Biochemist: Let's take an antibody Fv, heavy and light variable domains, against a (2Fe-2S) ferredoxin from Pseudomonadota, a small protein that carries electrons on an iron-sulfur cluster. The structures and the binding outcomes we discuss are all computed; none has been measured. Residues are numbered straight along each chain, not by an antibody scheme.
The target sequence: MVVETTINPDGTDTMPHITFIDFEGTQRTVDANVGDTLMEAATSNDIPGIDADCGGACACATCHVYIDSNWQDEVGAAEDLETEMLEVAEEVKSNSRLSCQVVVTDSMDGLVVTTPESQY
The starting antibody: VH: EVQLVESGGGLVQPGGSLRLSCAASGFTLSSYYMHWVRQAPGKGLEWVASIRSSSSYISYADSVKGRFTISADTSKNTAYLQMNSLRAEDTAVYYCARMQYFPSSSTGLLGNYFAYWGQGTLVTVSS VL: DIQMTQSPSSLSASVGDRVTITCRASQSIFFFVAWYQQKPGKAPKLLIYSASNLLSGVPSRFSGSRSGTDFTLTISSLQPEDFATYYCQQIFSASPTFGQGTKVEIK

Predicted complex (target, then binder):
């Protein structure tokens, strides 16, 4: 039996509201499940600009997003290996993350995320 | 406790159809990536299809596209594999599996791996 | 598709032997490799994730490593319960692929 779990997207009582802003400035706010990745929140709500529902794969470069500057301390920056993966993405910035690497927490209510113009 | 139970396997003639079921308990099936993986007798593992109902995600291996359909019924917490136009090479034990995210302290990256498996159901396609 | 070329296809070993199984990916897949153990008539069981991380409850005689696109599963001192077939798998792409498997048999 596999007992080591650190991410559990079971049904929780908390649903943070996350706002995705596309390249043209259109804002879309979704209810996310704590324990999902940011990519899963986006794809479950048909957010444009995150094209890579990669079947749960963790390395498709098409899940690149920018974390709003007011949220950097809460979300954190990409670490060394995530930074290597980002090297193939377009227009990487200091606030770039792979959305499949960001786990939604209840402290992320109000999170603002921007999608790039293109993912490659 | 996470459990997956496959059913619906059996003997079928080439060109025939079968529907496999994967009954899940201990978790909400629609929230996870669910997979069918098959293993021909004496052979290795082959990924077949994937579904995540909450994001409307579905994908298939090239070997089964157009013949197999993966689906889920959230009210029954069950995934299905409808297999049509069956061929002898589709003979296999069919497993369902659920992904689980694991963080790695050595890499700092999340990965999603096939952590939970059912015990499989045998499909035999034979004249 | 990303190919995982696993070798050897089979090996014979005695209890206490050190066993090494390798997989080579056809392209860079970073650390997104799992190793599975499968006994006859049973489903595969996850042993190692992210190339080198042991699942809780897996004995410490199992280890995994990466060098570029080469991945290795090592059993430092083979035990009777370790006679099984082992598979590597990449989960880098949306079409996850397995190695061909390595059957470890008692000598």
């Amino acid at each position: 039996m596999v007992v080591e779990t650190t991410i559990n997207p079971d049904g929780t009582d908390t649903m943070p509201h996350i706002t995705f802003i596309d390249f043209e400035g259109t804002q879309r706010t979704v209810d996310a499940n704590v324990g999902d990745t940011l990519m899963e929140a986006a794809t479950s709500n048909d957010i444009p600009g995150i094209d890579a529902d990669c079947g749960g794969a963790c390395a498709c470069a098409t899940c690149h997003v920018y974390i709003d500057s007011n949220w950097q301390d809460e979300v954190g920056a990409a670490e060394d290996l995530e930074t290597e993966m980002l090297e193939v993405a377009e227009e990487v910035k200091s606030n770039s993350r792979l959305s499949c690497q960001v786990v939604v927490t209840d402290s992320m209510d109000g999170l603002v995320v921007t999608t790039p113009e293109s993912q490659y | 406790e996470v459990q997956l139970v496959e059913s619906g396997g059996g003997l079928v003639q080439p060109g025939g159809s079968l529907r496999l079921s994967c009954a899940a308990s201990g978790f909400t099936l629609s929230s996870y990536y669910m997979h069918w993986v098959r293993q021909a007798p004496g052979k290795g593992l082959e990924w077949v299809a994937s579904i995540r109902s909450s994001s409307s995600y579905i994908s298939y291996a090239d070997s089964v596209k157009g013949r197999f359909t993966i689906s889920a019924d959230t009210s029954k917490n069950t995934a299905y594999l409808q297999m049509n136009s069956l061929r002898a090479e589709d003979t296999a034990v069919y497993y369902c599996a659920r992904m689980q995210y694991f963080p790695s302290s050595s890499t700092g990256l999340l990965g999603n791996y096939f952590a939970y498996w059912g015990q499989g159901t045998l499909v035999t396609v034979s004249s | 598709d990303i190919q995982m070329t696993q070798s050897p296809s089979s090996l014979s070993a005695s209890v206490g032997d050190r066993v090494t199984i390798t997989c080579r990916a056809s392209q860079s897949i970073f650390f997104f490799v799992a190793w599975y153990q499968q006994k006859p008539g049973k489903a595969p069981k996850l042993l190692i994730y992210s190339a080198s991380n042991l699942l809780s409850g897996v004995p410490s005689r199992f280890s995994g490593s990466r060098s570029g696109t080469d991945f290795t599963l090592t059993i430092s001192s083979l035990q009777p319960e370790d006679f099984a077939t082992y598979y590597c798998q990449q989960i880098f792409s949306a079409s996850p692929t397995f190695g061909q498997g390595t059957k470890v048999e008692i000598k």
How does that antibody sit?

Structural biologist: The heavy chain does most of the work in the model. H:Tyr33 and H:Tyr57 lie against the target's loop around Asp53 and Gly55, while H:Arg52 forms a salt bridge with the target's Asp36. The long CDR-H3 runs from the target's N-terminal strand, near Ile7, to its helix at Leu81 and Met85. On the light chain, L:Phe30, L:Phe31 and L:Phe32 cover that helix and the nearby cysteine loop.

Biochemist: The first variant has four substitutions: aspartate in place of H:Tyr101 in CDR-H3, leucine in place of L:Phe32 in CDR-L1, isoleucine in place of L:Leu54 in CDR-L2, and leucine in place of L:Phe92 in CDR-L3. How does it fare?

Structural biologist: A large predicted loss, so the starting design stays the incumbent. There, H:Tyr101 packs on the target's Ile7, Thr37, Glu40 and Cys58 and hydrogen-bonds to Glu40. L:Phe32 and L:Phe92 pack around the target's Ala59, and L:Leu54 has no steady contact. The variant gives no pose worth trusting, so its new contacts can't be read. An aspartate facing the target's Glu40 would probably be repelled, but the four changes can't be separated.

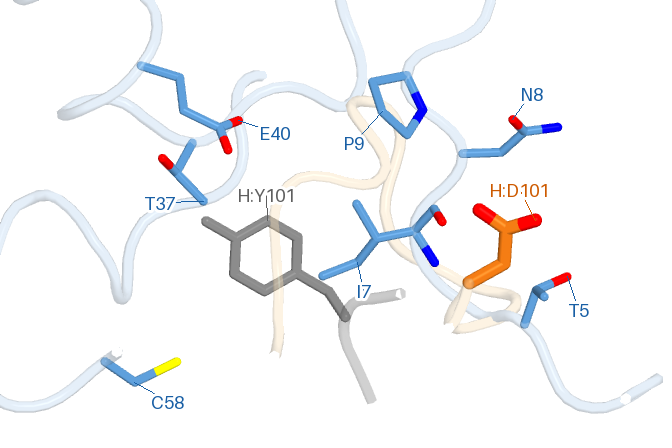
Aspartate in place of H:Tyr101, laid onto the earlier design's pose, near the target's Ile7, Thr37 and Glu40; old side chain gray, new one orange, target residues blue. These views use one predicted model apiece and draw its polar contacts as dashes; only those that persist from model to model count as bonds in the text.

Biochemist: Next, a single substitution in CDR-H1: asparagine in place of H:Tyr33.

Structural biologist: The variant is less likely to bind, by the model, and is set aside. H:Tyr33 packs on the target's Asp53, Gly55 and Gly56 and hydrogen-bonds to Asp53. Asparagine keeps only a side-chain hydrogen bond to the backbone of Gly55. The likely reason is size: a small polar group can't cover what the aromatic ring covered.

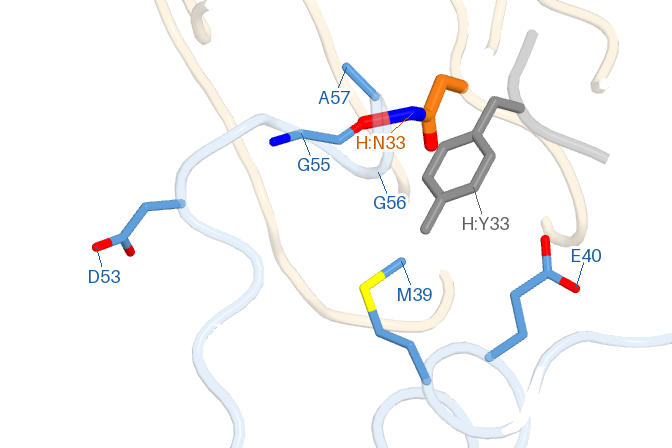
Asparagine in place of H:Tyr33, with the target's Asp53, Gly55 and Gly56.

Biochemist: And phenylalanine in place of H:Tyr57, in CDR-H2? That removes only a hydroxyl.

Structural biologist: The predicted effect is about nil, and the incumbent keeps its tyrosine. Either ring packs on the target's Asp53 and Gly55. The hydroxyl makes no recorded bond to the target, which probably explains why it isn't missed.

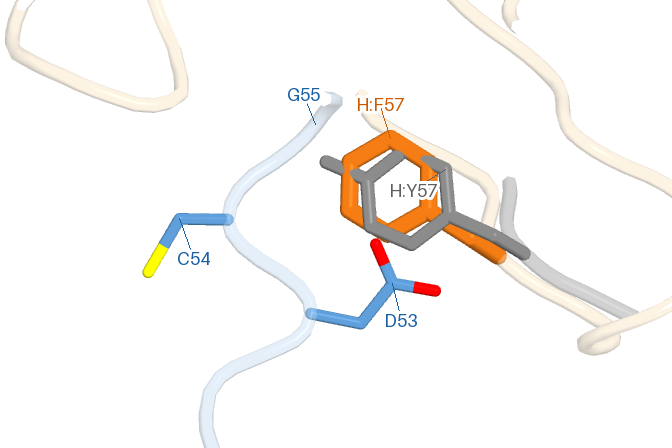
Phenylalanine in place of H:Tyr57, beside the target's Asp53, Cys54 and Gly55.

Biochemist: Now four heavy-chain substitutions together: threonine in place of H:Tyr32 in CDR-H1, and in CDR-H3 phenylalanine in place of H:Leu109, glutamine in place of H:Leu110 and proline in place of H:Gly111.

Structural biologist: This is predicted to destabilize the complex badly, and none of the four is kept. In the incumbent, H:Leu109 packs on the target's Leu81, Glu82 and Met85. H:Leu110 packs on Ile7 and Gln101, and its backbone hydrogen-bonds to Gln101. H:Tyr32 and H:Gly111 make only slight contact. Again the variant has no reliable pose. Glutamine is a poor swap for a greasy leucine, and proline stiffens a loop, but which change does the harm is unknown.

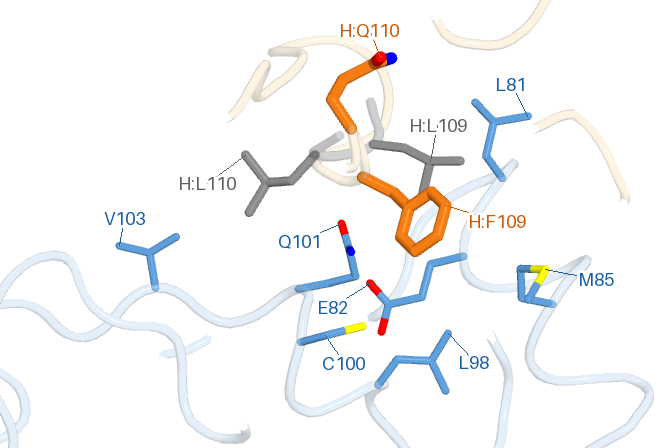
Phenylalanine in place of H:Leu109 and glutamine in place of H:Leu110, near the target's Leu81, Met85 and Gln101.

Biochemist: On the light chain, what does alanine in place of L:Phe31 do, in CDR-L1?

Structural biologist: It brings a predicted gain, and the variant becomes the incumbent. L:Phe31 packs on the target's Leu81, and alanine only grazes it. Elsewhere, the backbone of H:Thr107 now pairs with that of Leu81, while several contacts to the target's Asp53 drop out. Perhaps a bulky ring isn't needed at this spot, but the contacts alone don't account for the gain.

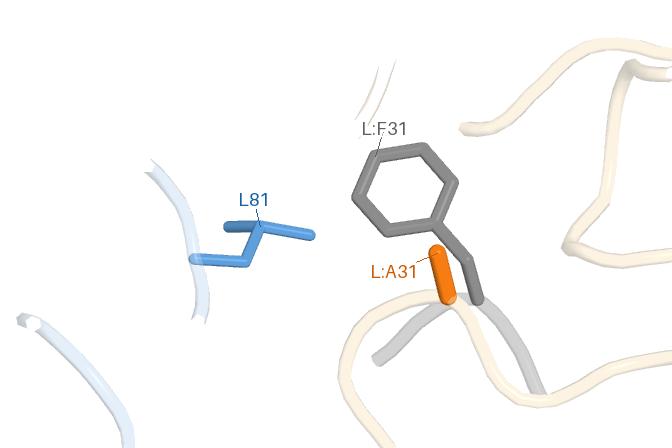
Alanine in place of L:Phe31, facing the target's Leu81.

Biochemist: With that alanine in place, consider arginine in place of H:Tyr33.

Structural biologist: A severe loss is predicted, so the tyrosine stays. In this incumbent H:Tyr33 packs on the target's Gly55 and Gly56. With arginine, the model finds no dependable pose. Acidic residues lie nearby, yet the charge doesn't rescue the variant; the likelier issue is losing a flat aromatic ring against the glycines.

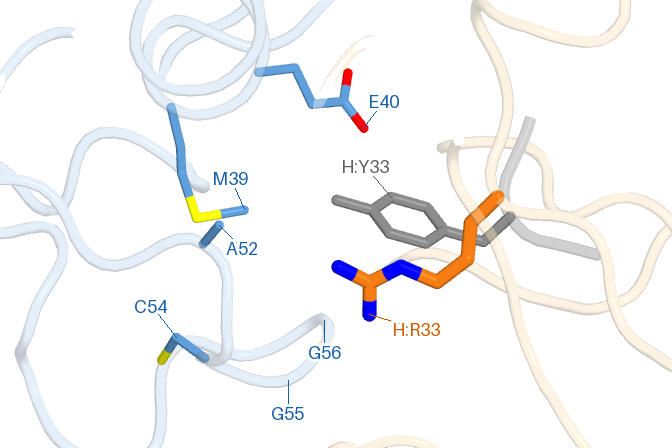
Arginine in place of H:Tyr33, with the target's Glu40, Gly55 and Gly56 among the residues drawn.

Biochemist: What about histidine in place of H:Arg98, at the start of CDR-H3?

Structural biologist: No real change is predicted, and the incumbent stands. Neither side chain has a steady contact with the target, which fits the flat result. The pose does shift: H:Thr107 lets go of the target's Leu81, while L:Arg66 forms a salt bridge with the target's Glu84.

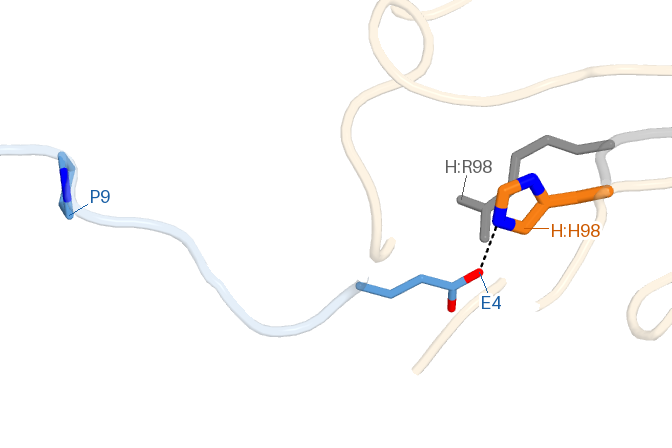
Histidine in place of H:Arg98, with the target's Glu4 and Pro9.

Biochemist: Then serine in place of H:Gly111, near the end of CDR-H3.

Structural biologist: The predicted effect is negative, and the glycine is retained. Neither residue touches the target steadily, and the variant even gains contacts from H:Tyr33 and H:Tyr57 to the target's Asp53. So the contacts don't explain the loss. Glycine's flexibility may matter to the loop, but that is a guess.

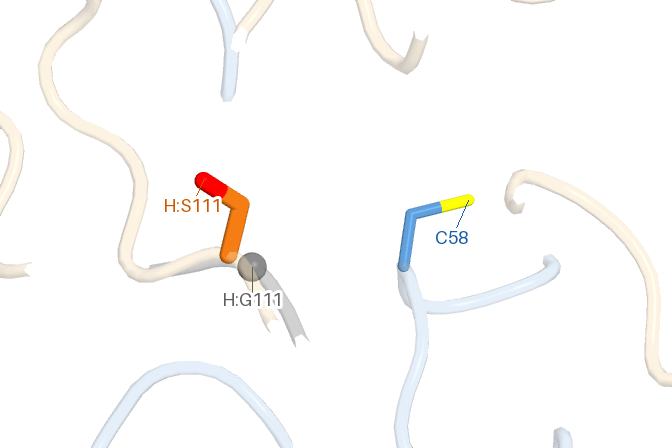
Serine in place of H:Gly111, near the target's Cys58.

Biochemist: Back to the middle of CDR-H3, with arginine in place of H:Tyr101.

Structural biologist: The substitution is predicted to stabilize the complex, and it is carried forward. H:Tyr101 packs on the target's Thr37, Glu40 and Cys58, with a hydrogen bond to Glu40. Arginine gives up Cys58 but forms a salt bridge with Glu40, and its side chain also hydrogen-bonds to the backbone of Gly35. Its own backbone pairs with that of Ile7. Opposite charge is the natural inference: a positive side chain suits the target's Glu40.

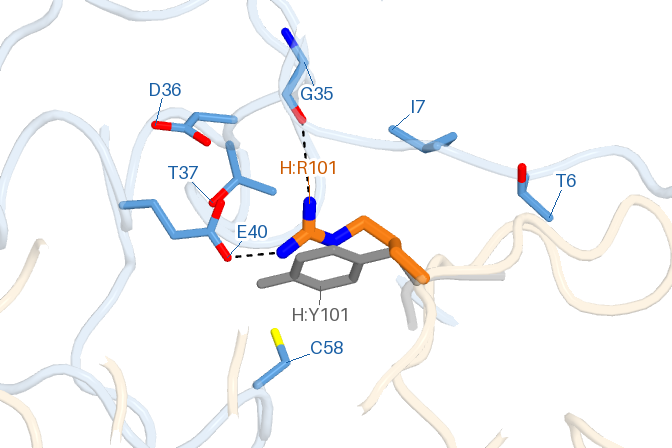
Arginine in place of H:Tyr101, with the target's Ile7, Gly35 and Glu40.

Biochemist: On this new incumbent, take phenylalanine in place of H:Leu110.

Structural biologist: By the model, the variant is less likely to bind, so leucine remains. The backbone hydrogen bond to the target's Gln101 survives, as does the packing there, and the ring adds contact with Val103. But H:Arg101 loses its backbone pairing with the target's Ile7, and H:Pro103 no longer packs on Ile7. The larger ring may be crowding its neighbors.

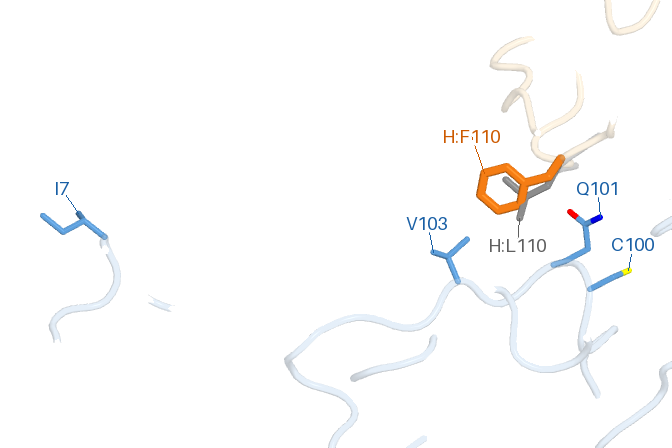
Phenylalanine in place of H:Leu110, around the target's Ile7, Gln101 and Val103.

Biochemist: And methionine in place of L:Phe30, in CDR-L1?

Structural biologist: A predicted loss; the phenylalanine stays. L:Phe30 packs on the target's Leu81, Glu84 and Met85. Methionine still reaches Leu81 and Met85 but not Glu84, and L:Phe32 comes away from Met85. Methionine is greasy and long too, so what is missing may be the aromatic ring.

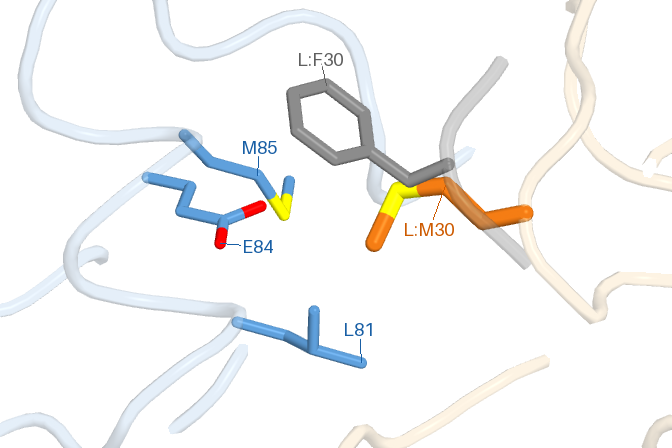
Methionine in place of L:Phe30, against the target's Leu81, Glu84 and Met85.

Biochemist: In CDR-H2, how does tryptophan in place of H:Arg52 do?

Structural biologist: It is predicted to destabilize the complex strongly, and the arginine is kept. H:Arg52 holds salt bridges with the target's Asp36 and Asp53, hydrogen-bonds to Ser44 and packs on Glu40. Tryptophan retains only the packing on Glu40. The simplest inference is that an uncharged ring can't replace a positive charge among these acids.

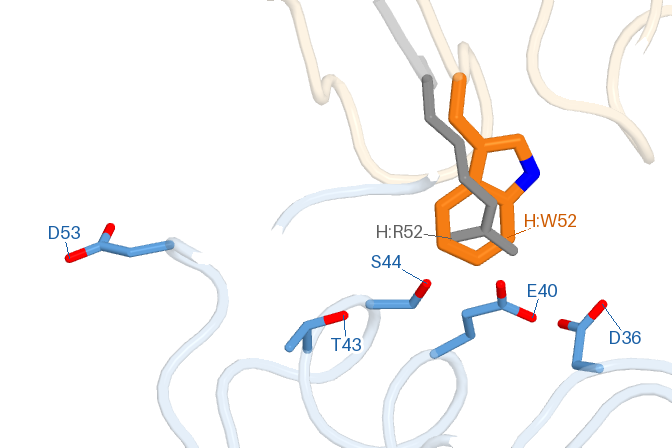
Tryptophan in place of H:Arg52, with the target's Asp36, Glu40 and Asp53.

Biochemist: Another group of four: leucine in place of H:Met99 and arginine in place of H:Pro103, both in CDR-H3, with serine in place of L:Asn53 and phenylalanine in place of L:Leu54, both in CDR-L2.

Structural biologist: Together they bring a predicted gain, and all four enter the incumbent. H:Pro103 packs on the target's Thr5 and Ile7. Arginine there pairs through its backbone with Thr5, and its side chain hydrogen-bonds to the backbone of Gln101. The other three positions have faint contacts at most, before and after. Proline lacks the backbone N-H that such pairing often uses, so relieving that may help, but the group's gain can't be assigned to one member.

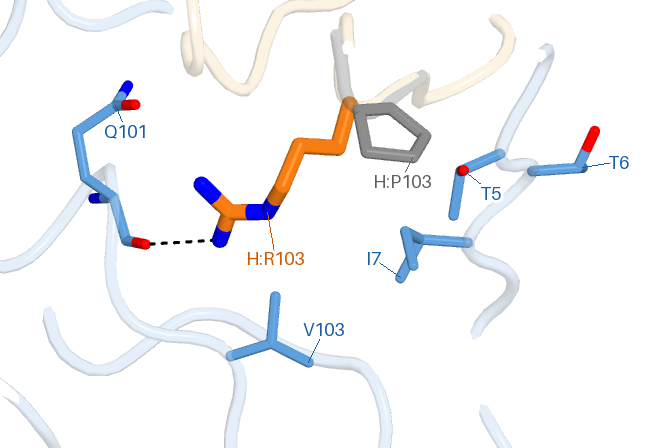
Arginine in place of H:Pro103, with the target's Thr5, Ile7 and Gln101.

Biochemist: Now leucine in place of L:Phe30.

Structural biologist: The model expects weaker binding, and the incumbent is unchanged. L:Phe30 packs on the target's Glu84 and Met85, whereas leucine keeps only Met85. H:Tyr33 and H:Tyr57 pick up contacts with the target's Asp53, without making up for it. As with methionine, losing the ring is the plausible cause.

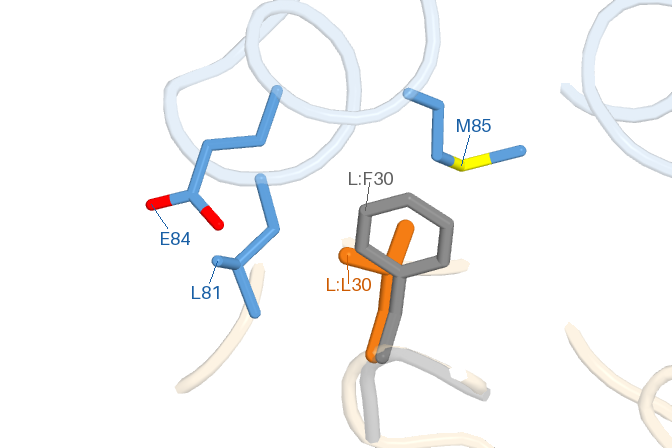
Leucine in place of L:Phe30, near the target's Leu81, Glu84 and Met85.

Biochemist: Try asparagine in place of H:Arg103, one of the recently added residues.

Structural biologist: The two are predicted to be about equal, so arginine stays. Asparagine keeps the backbone pairing with the target's Thr5 but loses the side-chain bond to the backbone of Gln101. That bond therefore seems to add little, though new contacts from H:Tyr33 and H:Ser55 to the target's Asp53 may offset its loss.

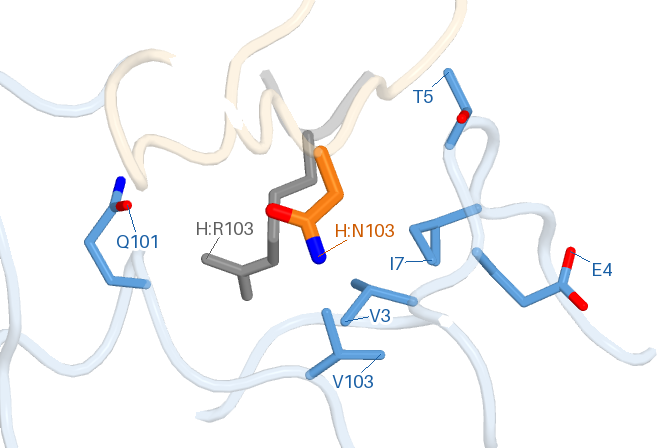
Asparagine in place of H:Arg103, with the target's Thr5, Ile7 and Gln101.

Biochemist: Does arginine in place of H:Tyr33 behave differently on this incumbent?

Structural biologist: No, the predicted loss is large here too, and tyrosine is kept. H:Tyr33 now packs on the target's Glu40 and Gly56 and hydrogen-bonds to Glu40. Arginine makes just a side-chain hydrogen bond to the backbone of Gly55. This time its contacts can be read, and they again suggest that the aromatic surface is what's missed.

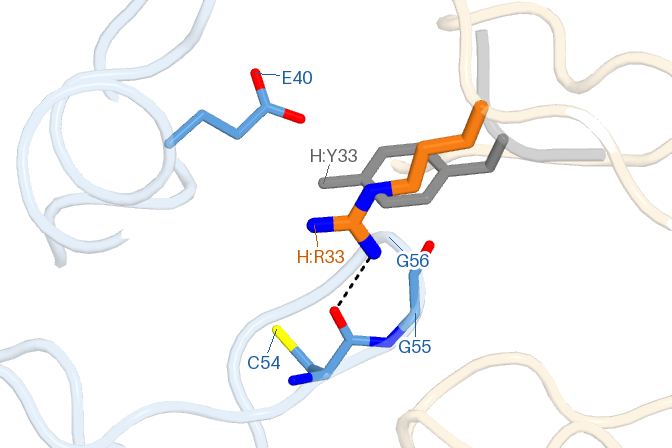
Arginine in place of H:Tyr33 in the later incumbent, with the target's Glu40, Gly55 and Gly56.

Biochemist: One more combination: asparagine in place of H:Tyr57, asparagine in place of H:Arg103, tyrosine in place of L:Phe32 and methionine in place of L:Ala94 in CDR-L3.

Structural biologist: The predicted effect is negative, and none of them is adopted. H:Tyr57 trades packing on the target's Gly55 for a hydrogen bond to Asp53. L:Phe32 keeps Met85 as tyrosine and adds a hydrogen bond to Gln101, while methionine at L:94 packs on Asp53 and Cys54. Against that, H:Tyr33 loses Glu40 and L:Arg66 loses its salt bridge with Glu84. Asparagine at H:103 was neutral alone, so the fault probably lies with the others or the combination.

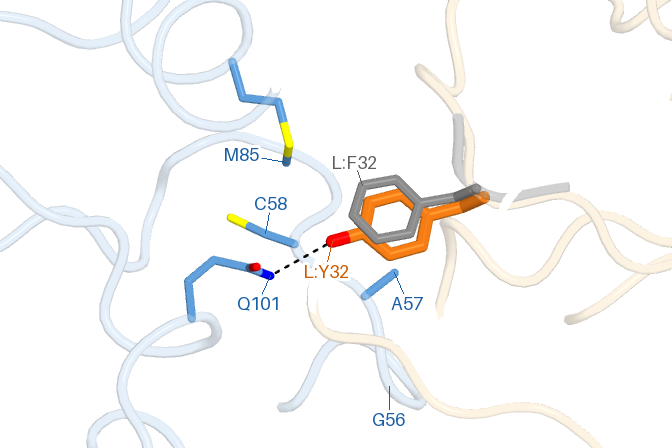
Tyrosine in place of L:Phe32, with the target's Cys58, Met85 and Gln101.

Biochemist: So which design stands at the end?

Structural biologist: The incumbent with alanine at L:31, arginine at H:101 and the group of four: leucine at H:99, arginine at H:103, serine at L:53 and phenylalanine at L:54. It is predicted to bind far better than the starting design, with a confidently modelled interface.
The final antibody: VH: EVQLVESGGGLVQPGGSLRLSCAASGFTLSSYYMHWVRQAPGKGLEWVASIRSSSSYISYADSVKGRFTISADTSKNTAYLQMNSLRAEDTAVYYCARLQRFRSSSTGLLGNYFAYWGQGTLVTVSS VL: DIQMTQSPSSLSASVGDRVTITCRASQSIFAFVAWYQQKPGKAPKLLIYSASSFLSGVPSRFSGSRSGTDFTLTISSLQPEDFATYYCQQIFSASPTFGQGTKVEIK

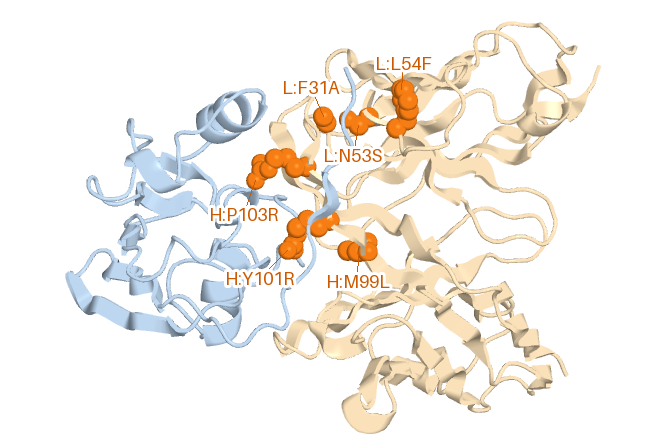
The whole final complex, target pale blue and binder pale orange, with the side chains that differ from the start as orange spheres.

Biochemist: What, then, does this ferredoxin want from a binder?

Structural biologist: The predictions favor positive charge where the target is acidic. H:Arg52 and H:Arg101 both form salt bridges with the target's Glu40 in the final model, and H:Arg52 also reaches Asp36. Charge is no cure-all, though: H:33 favors tyrosine, with arginine and asparagine both worse. At H:57 an aromatic ring seems enough, with or without the hydroxyl; asparagine there was seen only in a losing combination.

Against the target's helix, L:30 favors phenylalanine over leucine or methionine, while its neighbor L:31 does better with a small alanine. H:110 favors leucine, whose backbone holds the target's Gln101; phenylalanine is worse, and glutamine is suspect only as part of a group.

Along the target's N-terminal strand, CDR-H3 pairs by backbone with Thr5 and Ile7. At H:103 arginine and asparagine both allow this and score alike, and the case against proline rests on a grouped change. Glycine is the safer choice at H:111, for reasons the contacts don't show, and H:98 seems tolerant, at least of histidine.

What to avoid, then, is an uncharged residue at H:52, anything that gives up the ring at H:33 or L:30, and, more tentatively, an acid at H:101 facing the target's Glu40.